The binder covered a largely hydrophobic surface of the nascent polypeptide-associated complex protein, running from a methionine-rich helix and its flanking loops onto the face of a β-sheet. It was an 85-residue minibinder that met this surface with its first two helices.

Target sequence: MFPMGGMNPRQMKKLMRQMGIRMEELEGVKEVIIRLENKEIVIKEPVVTVITAQGEKSYQIIGPEEVKPIISISEDDIKLVMEQAGVDYETAKKALEEAEGDLAEAILKLTEG

Starting binder sequence: SEEAEEEVMELAEELLRLIKRLMKRNPGRGSRRIIFAAPIPINDYLLLERRAEENGERRIPEDDLATVGRSLASAKRELREELRQ

Predicted complex (target, then binder):
């Protein structure tokens, strides 16, 4: 017999467990990283819940995201910046990383005073 | 409000009943993704309730209630569609 007036949260969690659905918080998570072909999504200090149903697991992730592009910078690009801006390898690489792979922007930053 | 919280609880109850029906019908008929997804808004609601209790608040904020209510309604629509197949 179902009680009149609905179910409280504790009763609801108990029913879910009886149905074979377990929901447990994963403790101590510092970050979640989702890597895509050309970017990654970073969620720092998320709340992560593990959902177990029918012998399988899924993960619910709650938190603010930070989207970071994945930039591919070639050795040839670095050498070009070194030559055009008159700087060493590490300086050229860093400038190119800061310019997100844009050669002209990297060279311009290094040659402007 | 107390009325908005009761509506959300009723949506969560309805959703839970639909999940139970889908699980009894045939868990291997392509329903697994929906069975994993449907509990999420129920968990969101339960987390909001726990947070309000821990902060000594009487009610879940109305904006949070509206958000989880929409998620519950959306999940309910998806389950009803799946059960029609």
């Amino acid at each position: 017999m179902f009680p009149m007036g609905g179910m409280n949260p504790r009763q609801m969690k108990k029913l879910m467990r009886q149905m074979g659905i377990r929901m447990e918080e994963l403790e101590g998570v510092k970050e979640v990283i989702i890597r895509l072909e050309n970017k990654e999504i970073v969620i720092k200090e998320p709340v992560v819940t593990v959902i177990t149903a029918q012998g399988e697991k899924s993960y619910q992730i709650i938190g603010p995201e930070e989207v970071k592009p994945i930039i591919s910078i070639s050795e040839d690009d670095i050498k070009l910046v070194m030559e055009q801006a008159g700087v060493d390898y590490e300086t050229a690489k860093k400038a190119l990383e800061e310019a997100e792979g844009d050669l002209a922007e990297a060279i311009l930053k290094l040659t402007e005073g | 409000s107390e009325e908005a919280e009761e509506e959300v609880m009723e949506l969560a109850e309805e959703l839970l009943r639909l999940i139970k029906r889908l699980m009894k019908r045939n868990p291997g008929r392509g329903s697994r993704r929906i069975i994993f997804a449907a509990p999420i808004p129920i968990n969101d609601y339960l987390l909001l309730e726990r947070r309000a209790e821990e902060n000594g608040e009487r009610r879940i904020p109305e904006d949070d209630l509206a958000t989880v209510g929409r998620s519950l309604a959306s999940a309910k629509r998806e389950l009803r569609e799946e059960l029609r197949q």

In the starting design, binder helix 1 lay along the target's Met12, Leu15, Met16 and Met19. Helix 2 crossed the sheet, making polar contacts with the target's Glu25, Glu56 and Gln60. All structures, and every gain, loss or tie described here, were computed rather than measured. Each variant was made from the best design so far, the incumbent, and compared with it. Mutations always refer to the binder.

In the presence of K24R+R32K, predicted binding appeared unaffected. Position 24, in helix 1, had no steady target contact with either side chain. In helix 2, Lys32 kept the salt bridge that arginine had made to the target's Glu56 and also packed against it, suggesting that either positive charge would serve. The starting design remained the incumbent.

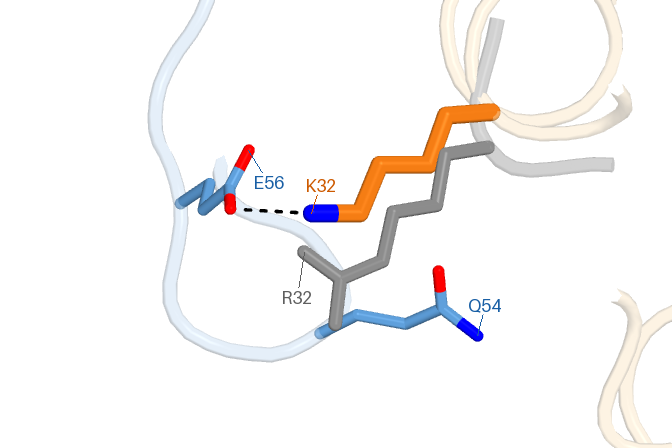
R32K near the target's Gln54 and Glu56, with the old side chain in gray, the new one in orange and target residues in blue. Only one of the repeated predictions is pictured each time, with dashes for its possible hydrogen bonds; the description keeps to bonds found in a majority of the models.

With L16F+I42Q, the binder was predicted to bind far less tightly, and the pair was dropped. Leu16 in helix 1 had rested on the target's Leu15, Met16 and Met19, and Ile42 in helix 2 on its Met12 and Met16. The variant could not be placed reliably on the target. A bulky ring and a polar amide may both have suited this oily patch poorly, but their effects could not be separated.

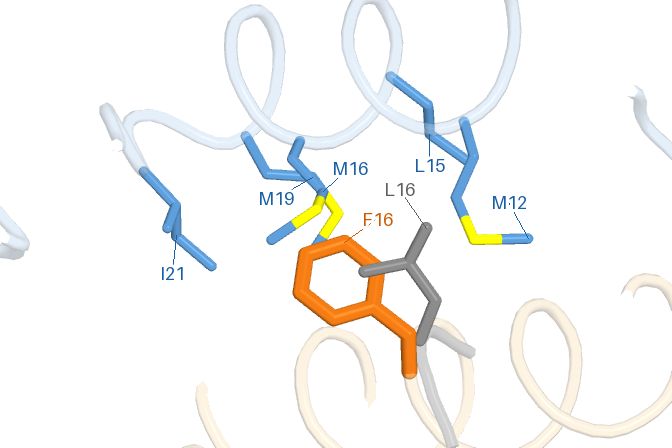
L16F, laid onto the incumbent's pose, with the target's Met12, Leu15, Met16, Met19 and Ile21.

L16V+N43I was a predicted setback and was discarded. Again the binding geometry was uncertain. Valine is shorter than leucine and less at home in a helix, while isoleucine could not make the hydrogen bond from Asn43, in helix 2, to the target's Gln60. Either change might have contributed.

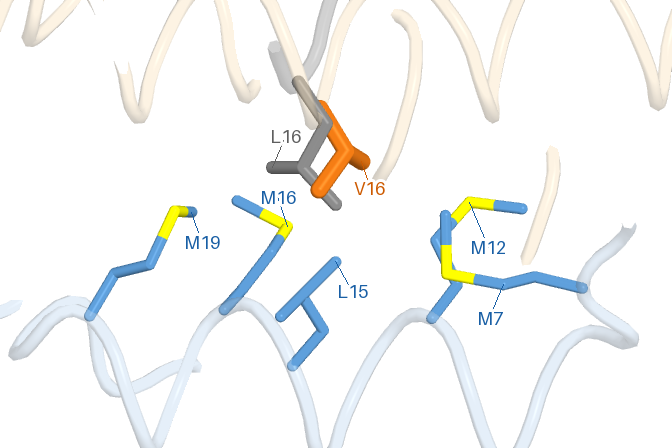
L16V with the target's Met7, Met12, Leu15, Met16 and Met19.

Modelled binding with L16F+R50F worsened, leaving the incumbent in place. Besides putting a ring at position 16, this variant removed the helix 2 charge that had paired with the target's Glu25. No dependable pose emerged. Both variants carrying Phe16 had now fared badly, which cast suspicion on it, though it was never tried alone.

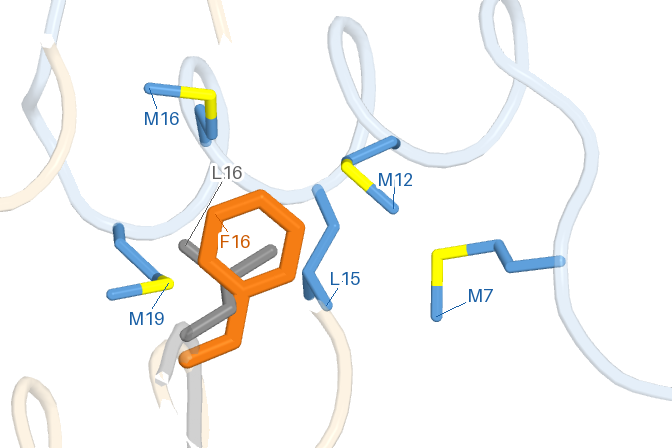
L16F, superimposed on the incumbent's pose, with the target's Met7, Met12, Leu15, Met16 and Met19.

In the presence of M23I, computed binding appeared unchanged. The binder's Met23, in helix 1, had touched the target's Met19 and Ile21, whereas isoleucine reached only Ile21. The Met19 contact from this position seemed dispensable, but the mutation offered no advantage and was not kept.

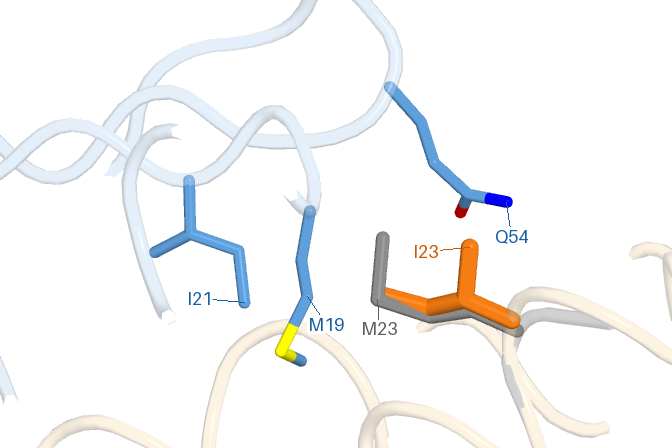
M23I with the target's Met19, Ile21 and Gln54.

With I35H, the binder was expected to bind about as tightly, and the incumbent stood. Ile35 in helix 2 had leaned on the target's Gln54, while histidine found no steady partner. The pose shifted, and the binder's Phe36 lost touch with the target's Lys57 and Ser58, apparently at little cost.

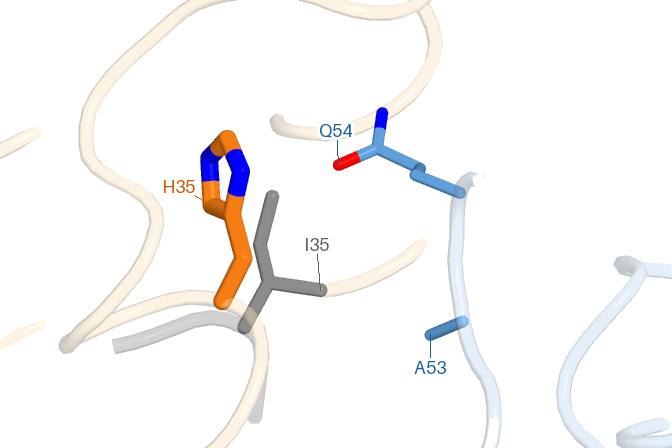
I35H with the target's Ala53 and Gln54.

L16A was a wash in the predictions and was not adopted. Alanine only grazed the target helix that leucine had packed against. The binder's Ala12 and Met23 also lost contacts with that helix, while its Asn43 gained one with the target's Thr49. Lost packing at position 16 was therefore unlikely to explain the earlier setbacks by itself. The shapes of phenylalanine and valine, or their partner mutations, were more plausible causes.

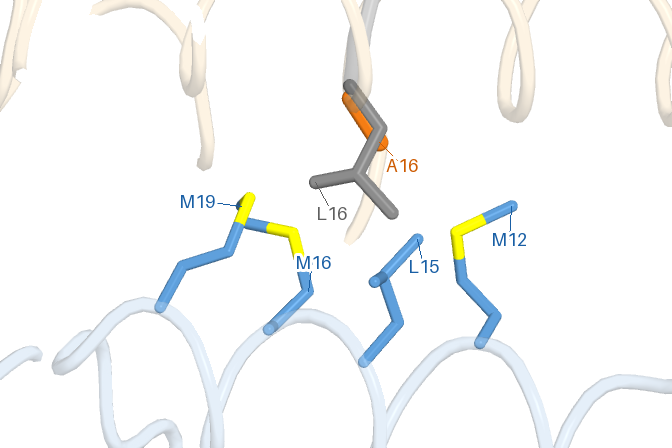
L16A with the target's Met12, Leu15, Met16 and Met19.

Predicted binding with F36Y+N43I held, so neither was carried forward. Phe36 in helix 2 had spread across the target's Ala53, Glu56, Lys57 and Ser58. Tyrosine engaged only Glu56, though it added a hydrogen bond there. Ile43 gave up the bond to the target's Gln60 but packed on its Met23 and Ile51. Gains and losses may have cancelled, and Ile43 was evidently tolerable in this setting.

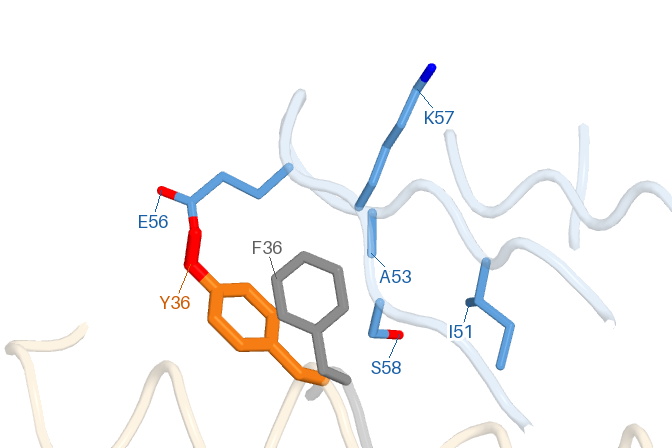
F36Y with the target's Ile51, Ala53, Glu56, Lys57 and Ser58.

In the presence of M9A+P27E, modelled binding was essentially the same, and the pair was set aside. Met9 in helix 1 had only brushed the target's Met7 and Met12, and alanine still brushed Met12. Pro27, in a binder loop, had skimmed the target's Gln54, and glutamate made no lasting contact. There was probably little to lose at either site.

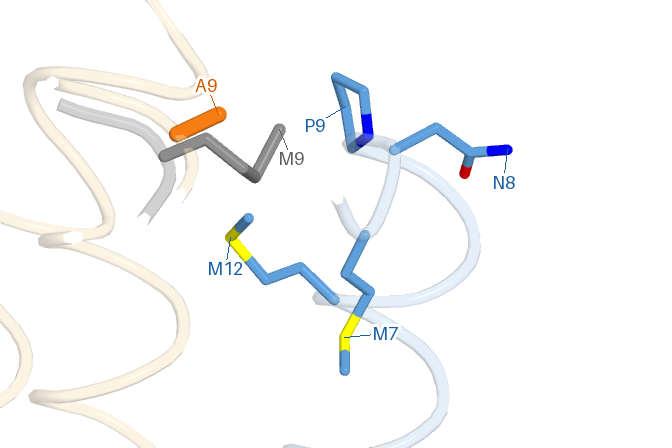
M9A with the target's Met7, Asn8, Pro9 and Met12.

With D44T, the binder was predicted to bind more tightly, and this variant became the incumbent. Threonine kept the hydrogen bond from this helix 2 position to the target's Gln60, but without a charge. Nearby, the binder's Pro39 gained packing on the target's Met16 and Ile51, and its Asn43 on Thr49, while its Phe36 let go of Lys57 and Ser58. A neutral side chain, cheaper to shield from water than aspartate, may have let the helix settle better on the sheet.

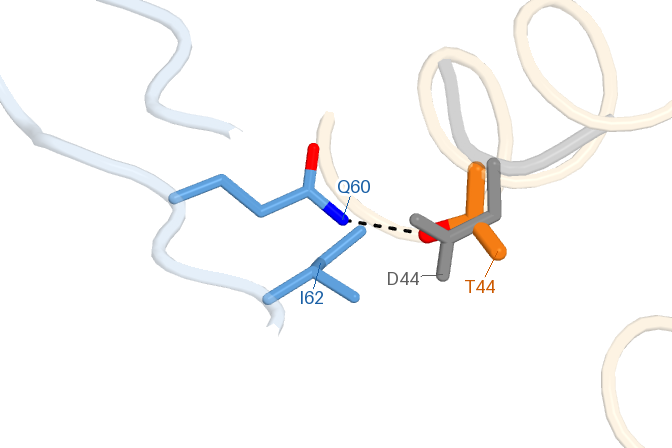
D44T with the target's Gln60 and Ile62.

I35V+I40A was a computed improvement, and both mutations were carried forward. Ile35 had by now been only marginally in touch with the target's Gln54, and valine made no steady contact. Ala40, also in helix 2, still packed on the target's Gln60 and added a backbone hydrogen bond to it. The binder's Met23 gained packing and a backbone hydrogen bond with Gln54. Smaller side chains may have allowed a closer approach, although neither mutation was tested alone.

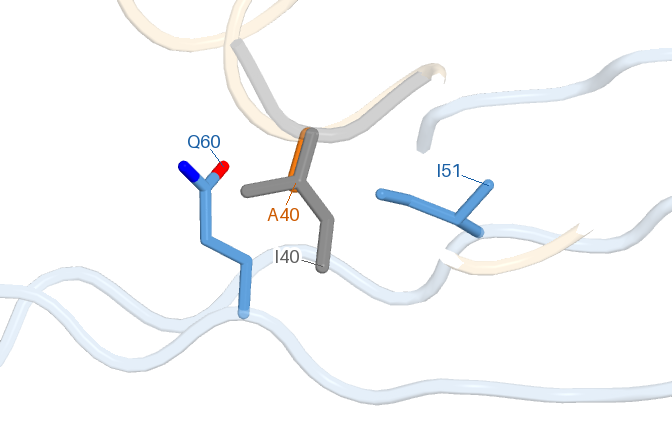
I40A with the target's Ile51 and Gln60.

Predicted binding with R32K+P39L improved, giving a new incumbent. Lys32 preserved the salt bridge to the target's Glu56 and packed on its Gln54. Leu39 kept proline's contacts with the target's Ile21 and Ile51 and also reached its Met23. The binder's Phe36 gained the target's Ile51 and Ser58, while its Met9 and Ile42 lost some packing. Leucine plausibly filled this hydrophobic hollow better and regularized helix 2. The earlier tie involving R32K pointed toward P39L, but that tie came in a different background.

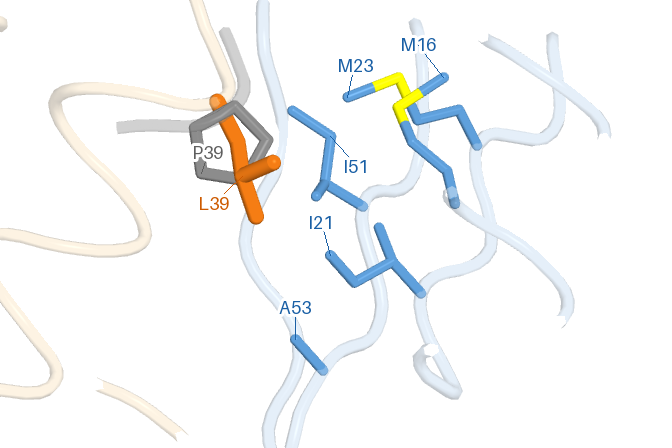
P39L with the target's Met16, Ile21, Met23, Ile51 and Ala53.

In the presence of E13S+F36H, modelled binding was enhanced, and the variant took over as incumbent. Ser13 in helix 1 retained glutamate's hydrogen bond to the backbone of the target's Met7 and packed on Gly6 as well as Met7. His36 kept most of phenylalanine's packing, exchanged the target's Glu56 for Thr52, and hydrogen-bonded to Ser58 and the backbone of Ala53. The binder's Lys32 also gained a bond to the target's Gln54 backbone. A ring able to both pack and hydrogen-bond seemed well matched to this partly polar turn, though the credit belonged to the pair.

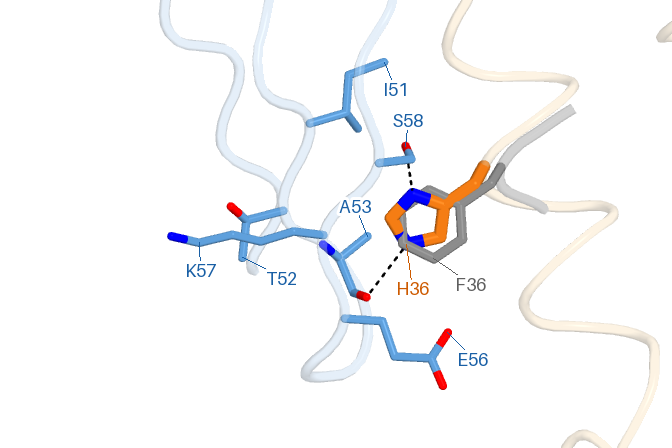
F36H with the target's Ile51, Thr52, Ala53, Glu56, Lys57 and Ser58.

With K20I+L47R, the binder was expected to bind just about as tightly, and neither was retained. Lys20 in helix 1 had packed on the target's Met19, and isoleucine added its Phe2 and Leu15. In helix 2, Leu47 had hardly reached the sheet, whereas arginine formed a salt bridge with the target's Glu25 and packed on its Val47. However, the binder's Leu16 and Ile19 both lost the target's Met19, which may have offset the gains.

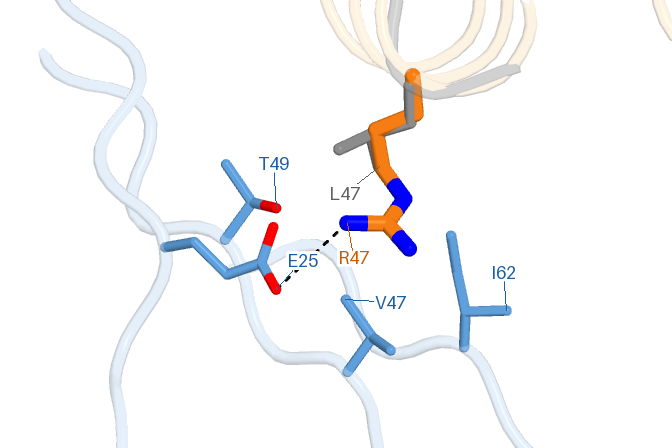
L47R with the target's Glu25, Val47, Thr49 and Ile62.

E10A was likely a wash for computed binding, and the incumbent stayed. Glu10 in helix 1 had rested on the target's Gly5, while alanine just grazed its Gly6. This contact with a glycine-rich loop apparently mattered little.

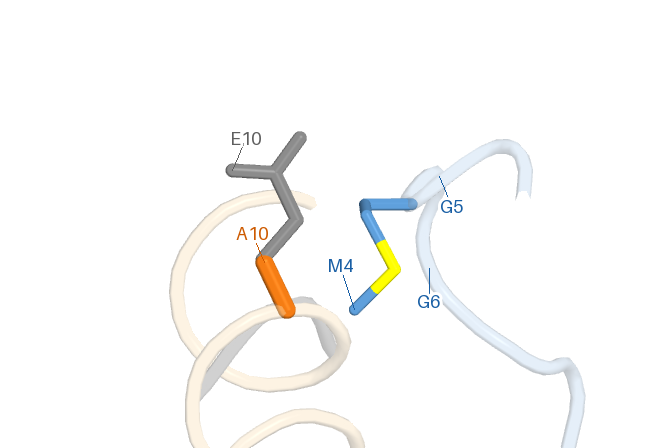
E10A with the target's Met4, Gly5 and Gly6.

Modelled binding with L46F held, and the mutation was left out. Leu46 in helix 2 had packed on the target's Pro9 and Lys13, and the larger ring extended to its Met12, Met16 and Met23. Elsewhere, the binder's Leu16 lost the target's Met7, while its Tyr45 and Leu47 gained packing. The contacts did not explain why the broader coverage brought no benefit.

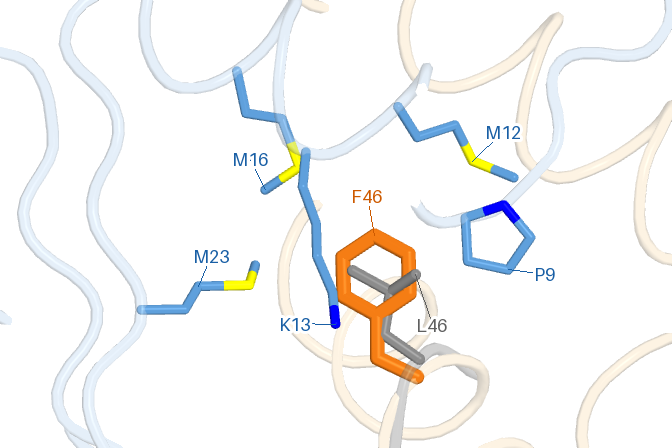
L46F with the target's Pro9, Met12, Lys13, Met16 and Met23.

In the presence of E10A+K20I, predicted binding appeared unaffected, and the incumbent was unchanged. Ala10 only skimmed the target's Gly5 and Gly6, and Ile20 packed on its Leu15 and Met19. Once more the binder's Leu16 and Ile19 lost the target's Met19, suggesting that Ile20 took over its neighbors' packing more than it added to it.

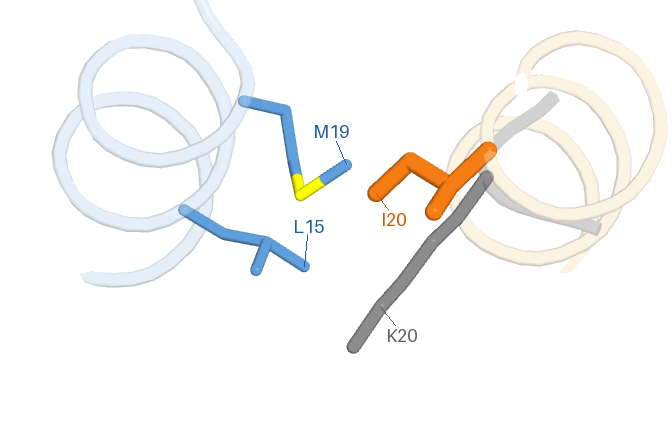
K20I with the target's Leu15 and Met19.

The best design overall carried E13S+R32K+I35V+F36H+P39L+I40A+D44T. It was predicted to bind far better than the starting design, with a confidently modelled interface.

Final binder sequence: SEEAEEEVMELASELLRLIKRLMKRNPGRGSKRIVHAALAPINTYLLLERRAEENGERRIPEDDLATVGRSLASAKRELREELRQ

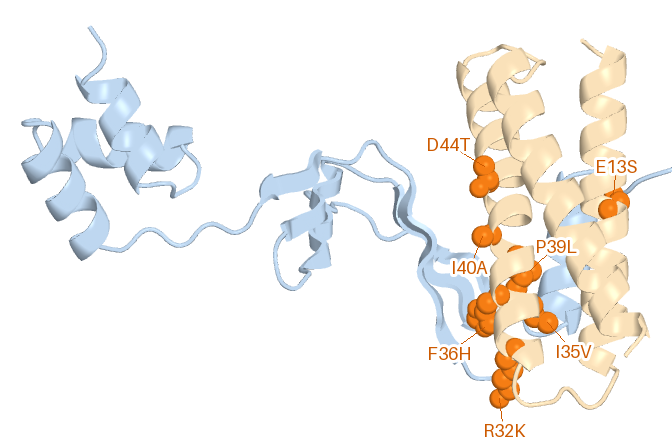
The whole final complex, with the target in pale blue, the binder in pale orange and side chains that differ from the start as orange spheres.

Against the target's methionine-rich helix, the predictions favored keeping the binder's nonpolar surface around Ala12, Leu16 and Ile19, with Ser13 bonding to the backbone of the target's Met7. Leu16 had the broadest reach there, although alanine was tolerated. Variants with phenylalanine or valine at 16 fared worse, and their accompanying mutations, a polar residue at 42 and the loss of Arg50's salt bridge among them, also remained suspect.

Every predicted gain involved helix 2 where it crossed the sheet. The favored arrangement had a positive charge at binder position 32 for the target's Glu56, a hydrogen-bonding ring at 36 for Ala53 and Ser58, and leucine at 39 for Ile21, Met23 and Ile51. Facing the target's Gln60, it had a small residue at 40 and neutral hydrogen-bonding side chains at 43 and 44, with threonine preferred to aspartate at 44. Extra contacts from binder positions 20, 46 and 47 brought no predicted gain, so the models gave no reason to add bulk there simply to cover more of the target.